The target is a gamma-butyrobetaine hydroxylase-like N-terminal domain-containing protein from Planctomycetota: MSPQPAGLSLPSPDRLQIDWSDGMRRQYPIKQLREACPCATCREKHSQPAKPADLRSLKILTNEELQPLRIVKMQPLGNYAYNIAFSDGHDTGIFTLELLRELGEQVAS

The starting binder is a nanobody: QVQLVESGGGLVQAGGSLRLSCAASGFSGKVWRMEWYRQAPGKEREGVAYIDDDGHGTRYADSVKGRFTISRDNAKNTVYLQMNSLKPEDTAVYYCNVDTISVSTGLWRYWGQGTQVTVSA

Predicted starting complex, target first:
Amino acid sequence: MSPQPAGLSLPSPDRLQIDWSDGMRRQYPIKQLREACPCATCREKHSQPAKPADLRSLKILTNEELQPLRIVKMQPLGNYAYNIAFSDGHDTGIFTLELLRELGEQVAS
Amino acid sequence: QVQLVESGGGLVQAGGSLRLSCAASGFSGKVWRMEWYRQAPGKEREGVAYIDDDGHGTRYADSVKGRFTISRDNAKNTVYLQMNSLKPEDTAVYYCNVDTISVSTGLWRYWGQGTQVTVSA
Repeated sequence: MSPQPAGLSLPSPDRLQIDWSDGMRRQYPIKQLREACPCATCREKHSQPAKPADLRSLKILTNEELQPLRIVKMQPLGNYAYNIAFSDGHDTGIFTLELLRELGEQVAS
Repeated sequence: QVQLVESGGGLVQAGGSLRLSCAASGFSGKVWRMEWYRQAPGKEREGVAYIDDDGHGTRYADSVKGRFTISRDNAKNTVYLQMNSLKPEDTAVYYCNVDTISVSTGLWRYWGQGTQVTVSA
């Protein structure tokens, strides 16, 4: 029987916290979640070197592009995963509870 | 269902003040983040002000710093935007945007229907 989320919170603008039913508390830098996204598009991106900033593409930024990366949706999928969408428009990430137990860092209660 | 009720818009002369309110109801969990956006005719929607769940973290667009103040009342799940020293350039539809969070329903983002603010010269 796998532990289940028992609490969900955002202790800072850039961190998610999950309190698990077995008493474990974990915090996740939102950037880490974004980088660890398991979807097909993100797996393709992770196979390439990071690109430098491209100043030739300057444009008027929307509010979401001007803010730090953040979560804009976490939809429960049954009792096994969350669909997590991010403020950069990426919304296809399915994060299993098993994966979320591995990511981030355990924090004191 | 989740409802956002915006109020406080209207017509005001330049230099005047308005106070916008947005009350959130019908959600499970709590409202952890509240923001104000605005959209002038023919322009893209832009962020105006942001406040975190306990009211300590605030941010403002450069164009409104010093003139607008965002605040919240967690007992009423209501966010406010106090707008002072209004300019014709502030004319726009103002939208509240809230994020709710609950272990049972997840994290969701909702938009209000908008309230018109018109600042005459």

Numbering runs sequentially along each chain. The site spans two stretches of the target, P5 to P13 and R70 to P76, each partly strand and partly loop. The binder's CDR3 touches both, while its E35 forms a salt bridge and its Y37 a hydrogen bond with target R70. Every structure, gain and loss described here is computed rather than measured. Each candidate is compared with the parent sequence, the best design up to that point.

Would G47A+T105L change how the binder holds the target? Framework G47 has no steady contact, and T105 in CDR3 grazes target M74 and P76.

Prediction: Yes, it binds more weakly. No reliable pose emerges. Both side chains grow, so crowding is possible, but neither can be singled out.

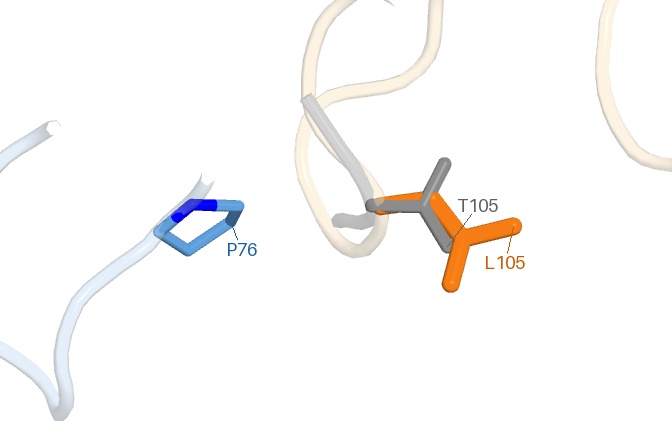
T105L beside target P76, with the old side chain gray, the new one orange and the target blue, as in all close-ups. Dashes in these pictures mark polar contacts in a single prediction; a bond that most other predictions lack is treated as absent in the text.

Would the binder bind better or worse after Y50D+G106S? Y50 in CDR2 brushes target P13 and R70, and G106 in CDR3 brushes target L8, M74 and P76.

Prediction: Much worse, with no dependable placement. Glycine permits backbone angles that serine disfavors, so the loop may be strained. Losing the aromatic ring could also matter.

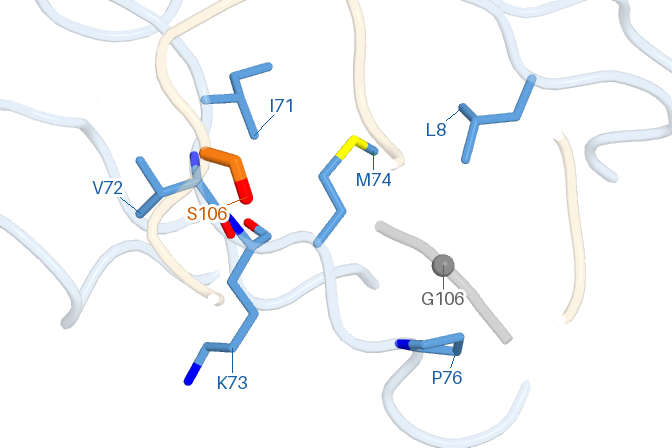
G106S laid onto the parent's pose, near target L8, M74 and P76.

Would G106N+R109K help or hurt the interaction? G106 makes only glancing contact, while R109 in CDR3 rests on target V72, near the like charge of target R70.

Prediction: Hurt, badly. The binder's position becomes uncertain. Lysine keeps the positive charge, and the loop again loses a glycine it may need.

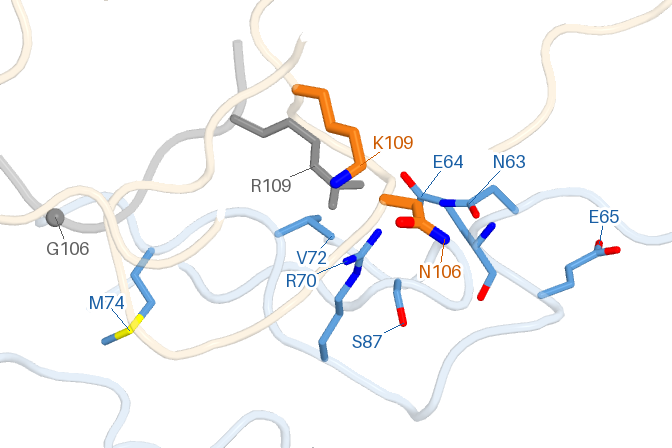
G106N+R109K laid onto the parent's pose, near target R70, V72 and M74.

Does D99H+L107I compromise binding? Both sit in CDR3. D99 has no steady partner, while L107 lies against target L10 and I71 through M74, with a backbone hydrogen bond to M74.

Prediction: No, it strengthens binding, and this becomes the parent sequence. H99 meets target L10 and hydrogen-bonds to the I71 backbone. I107 touches fewer residues but keeps L10, M74 and the backbone bond. The pose shifts: binder W32 and R33 now bond to the target's L10 backbone, and R33 leaves target R70. The new bonds and reduced repulsion plausibly explain the gain.

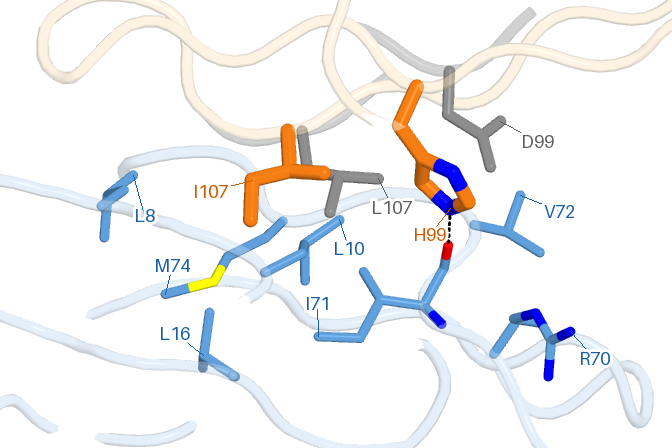
D99H+L107I among target L10, I71 and M74.

Is this a worse binder after S104N+R109Y? S104 in CDR3 skims target P76. R109 now leans on target R70 and V72 and bonds to V72 backbone to backbone.

Prediction: Yes, far worse. N104 still skims P76. Y109 touches V72 and hydrogen-bonds to R70, but the backbone bond disappears. That loss may loosen the loop, though N104 could also be responsible.

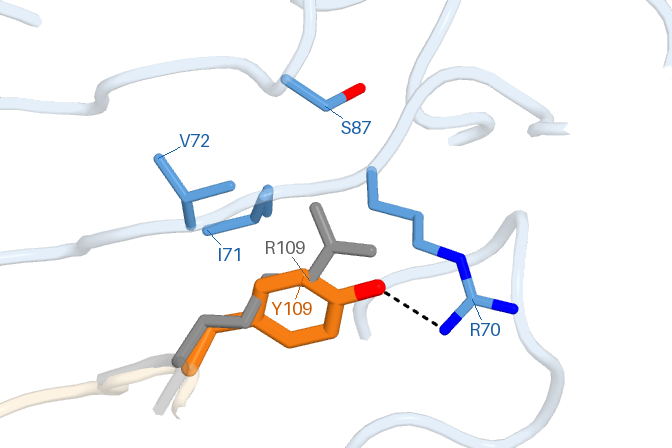
R109Y beside target R70 and V72.

Would V103I+R109L bind any differently from the parent sequence? V103 in CDR3 covers target A6 and G7, and R109 still sits on V72 beside positive R70.

Prediction: Yes, more strongly, and both mutations carry forward. I103 extends to target P5 and L8, and binder I107 also reaches L8. L109 keeps the contact and backbone bond with V72 without repelling R70. Fuller nonpolar packing and charge relief may both contribute.

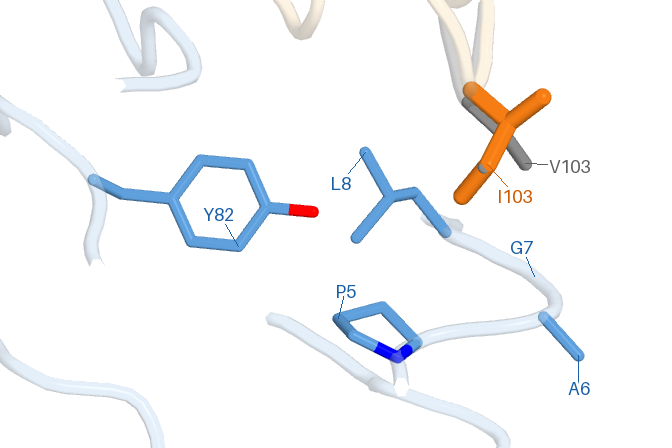
V103I along target P5, A6, G7 and L8.

Is binding better or worse after T105V+L109W? T105 lightly touches target M74, Q75 and P76, while L109 holds target V72 through side chain and backbone.

Prediction: Better, giving a new parent sequence. V105 makes the same faint contacts. W109 keeps both links to V72 and adds contact with target R70. An indole ring pairs well with arginine, which may explain the gain, although valine's share is unknown.

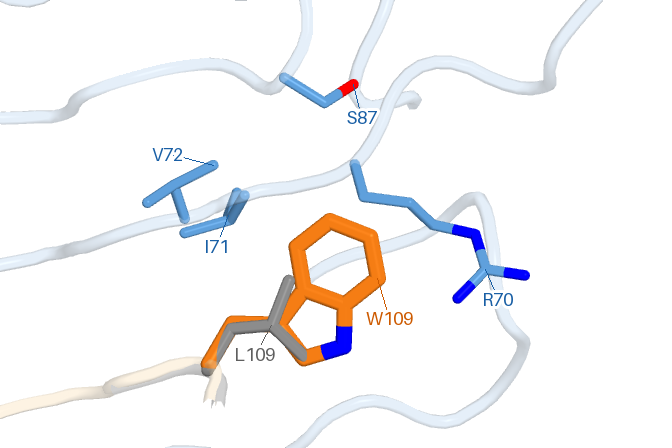
L109W beside target R70 and V72.

Would I107E+W109H help or hurt? I107 nestles among target L8, L10 and M74, and W109 covers target R70 and V72.

Prediction: Hurt, severely. No trustworthy complex forms in the model. Glutamate would bring a charge into a greasy patch, and histidine offers less surface than tryptophan.

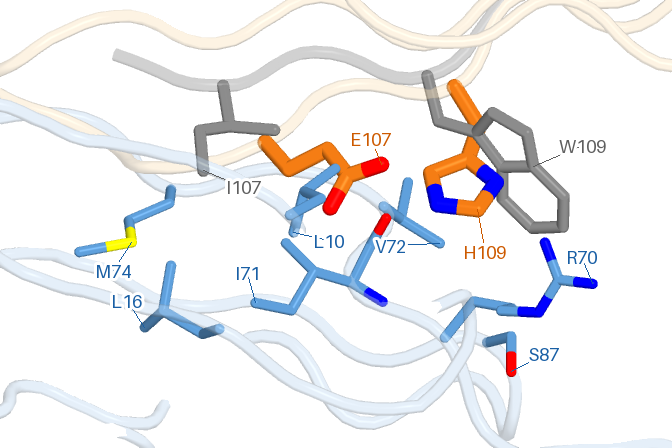
I107E+W109H laid onto the parent's pose, near target L10, R70, V72 and M74.

Does Y50R+I107S compromise binding? Y50 now rests on target P13, and I107 fills the space by target L8, L10 and M74.

Prediction: Yes, heavily, and the pose is unresolved. Serine is probably too small and polar for that patch, while arginine adds positive charge on the side facing target R70.

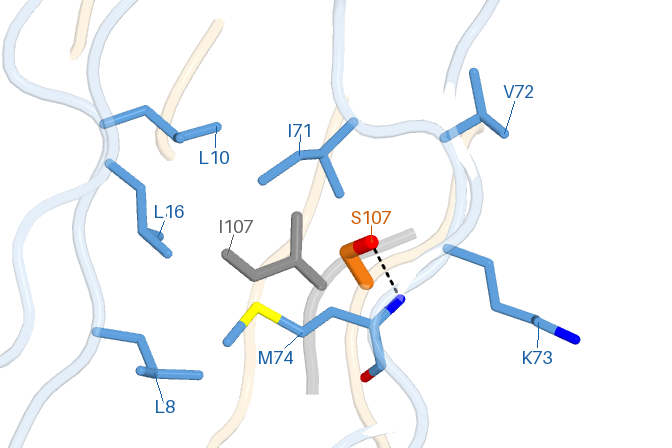
I107S near target L8, L10 and M74.

Is the binder worse after I101L+I103V? I101 in CDR3 lies along target L8, S9 and L10, and I103 along target P5 through L8.

Prediction: Yes, far worse, with no convincing pose. Valine at 103 was compatible with earlier poses, so suspicion falls on L101. Leucine lacks the beta branching that favors an extended backbone, though it is not tested alone.

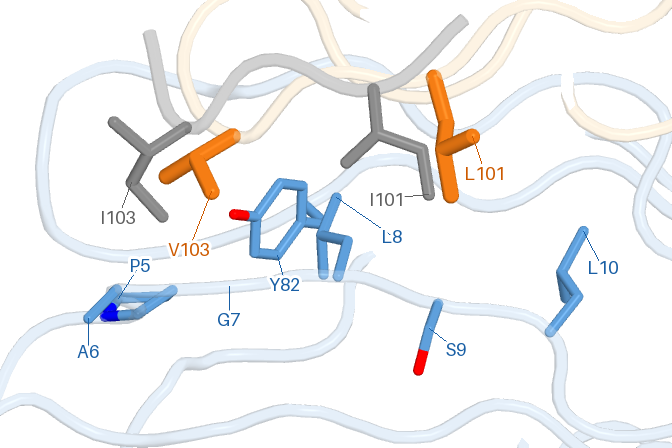
I101L+I103V along target P5 through L10.

Would S104Y+I107W alter binding? S104 just reaches target P76, whereas I107 is tucked against target L8, L10 and M74.

Prediction: Yes, it weakens sharply. The binder finds no clear placement. Tryptophan is hydrophobic but may be too bulky here, and tyrosine could disturb the loop.

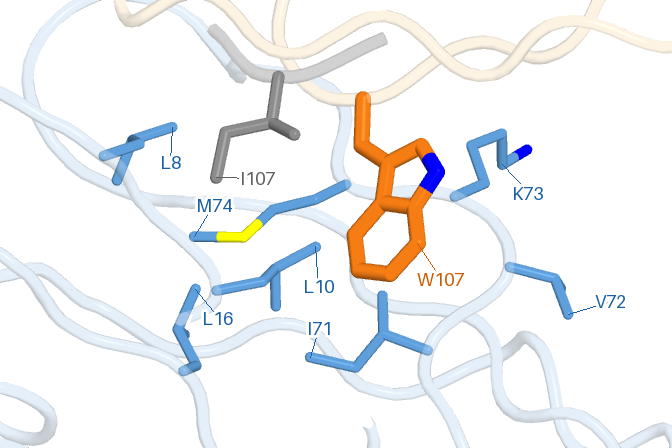
I107W near target L8, L10 and M74.

Would the binder do better or worse with I103F+S104N? I103 spans target P5 through L8, and S104 grazes target P76.

Prediction: Much worse. F103 keeps P5 and A6 but loses G7 and L8, and binder I107 loses L8 too. The ring seems to fit poorly, although N104, still grazing P76, also featured in an earlier decline.

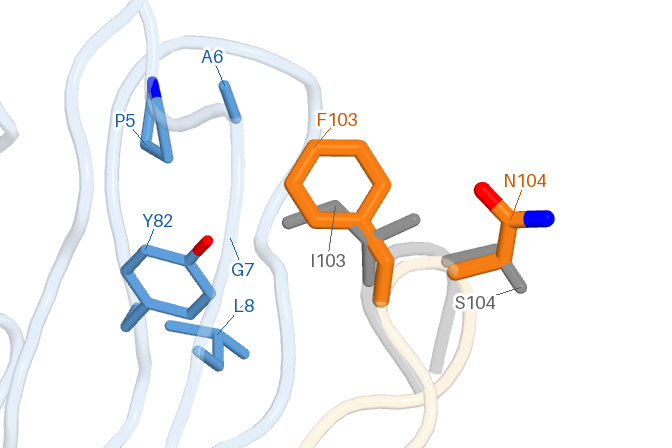
I103F+S104N by target P5, A6, G7 and L8.

Would I103K+S104N help or hurt? The starting contacts are the same: I103 on target P5 through L8, and S104 faintly on P76.

Prediction: Hurt, greatly, and this time no firm pose remains. Lysine's charge probably suits this nonpolar stretch badly, but N104 again confounds the reading.

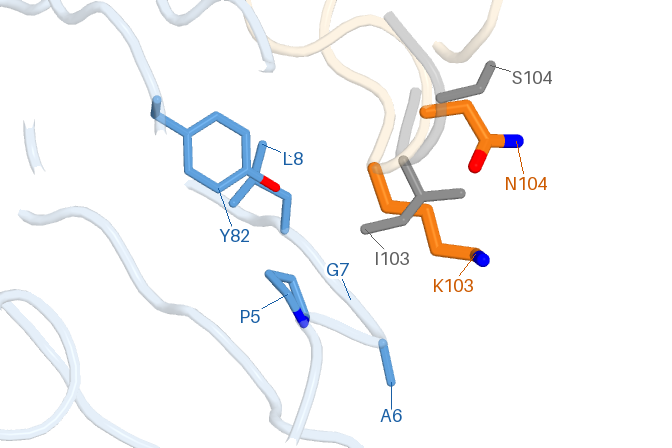
I103K+S104N by target P5 through L8.

Does S104R+G106S compromise binding? S104 brushes target P76, and G106 brushes target L8, M74 and P76.

Prediction: Yes, severely, leaving the pose uncertain. Such slight contacts do not explain the drop. These small residues may instead shape the turn of CDR3.

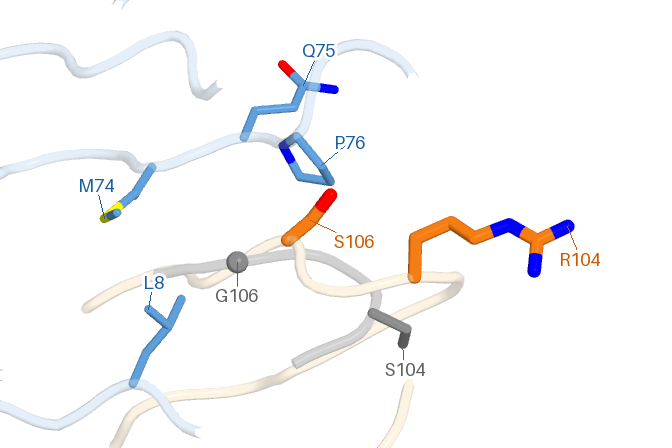
S104R+G106S near target L8, M74, Q75 and P76.

Is this a worse binder after H99F+I101F? H99 touches target L10 and bonds to the I71 backbone, while I101 lines target L8 through L10.

Prediction: Yes, by a wide margin, with no credible pose. Phenylalanine cannot make histidine's side-chain hydrogen bond, and two large rings may crowd L10.

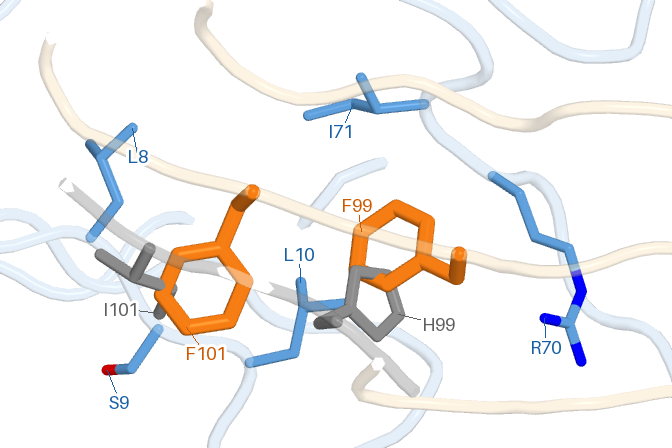
H99F+I101F near target L8, L10 and I71.

Would Y50R+I103D bind differently from the parent sequence? Y50 sits on target P13, and I103 on target P5 through L8.

Prediction: Yes, far more weakly, and the binder cannot be placed reliably. Both mutations swap a packing side chain for a charged one, which likely costs more to strip of water than these nonpolar surfaces repay.

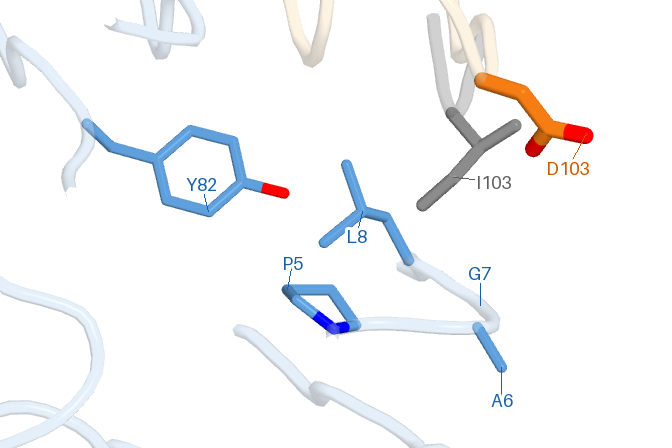
I103D laid onto the parent's pose, near target P5 through L8.

The best design carries D99H+V103I+T105V+L107I+R109W. It is predicted to bind far better than the start, with moderate confidence in its interface. Its sequence is: QVQLVESGGGLVQAGGSLRLSCAASGFSGKVWRMEWYRQAPGKEREGVAYIDDDGHGTRYADSVKGRFTISRDNAKNTVYLQMNSLKPEDTAVYYCNVHTISISVGIWWYWGQGTQVTVSA

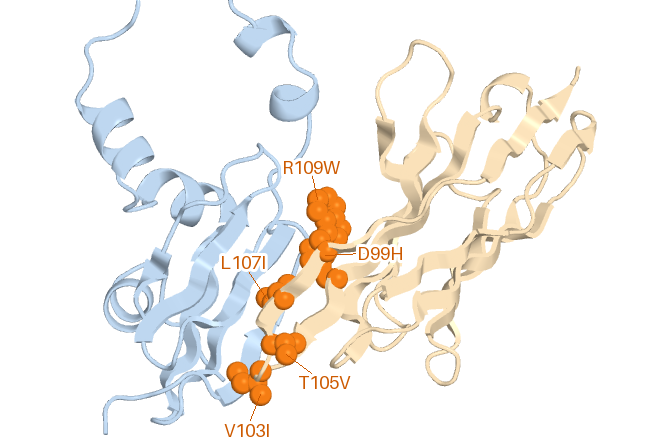
The final complex, with the target pale blue, the binder pale orange and side chains that differ from the start as orange spheres.

What does this target want from a binder? The predictions favor medium-sized, branched hydrophobic side chains in CDR3: isoleucine at 101 and 103 along target P5 through L10, and at 107 against L8, L10 and M74. They also favor hydrogen bonds to the target's backbone, from binder W32 and R33 to L10, H99 to I71, I107 to M74, and W109 to V72. Target R70 is best met by binder E35, Y37 and a tryptophan at 109, with binder W108 covering target K73 and Q75, and Y50 covering P13.

The predictions discourage charged or aromatic residues at binder positions 103 and 107, other replacements of I101, positive charge near target R70, and enlarging S104 or G106. Because every candidate pairs two mutations, these preferences remain inferences about the individual positions.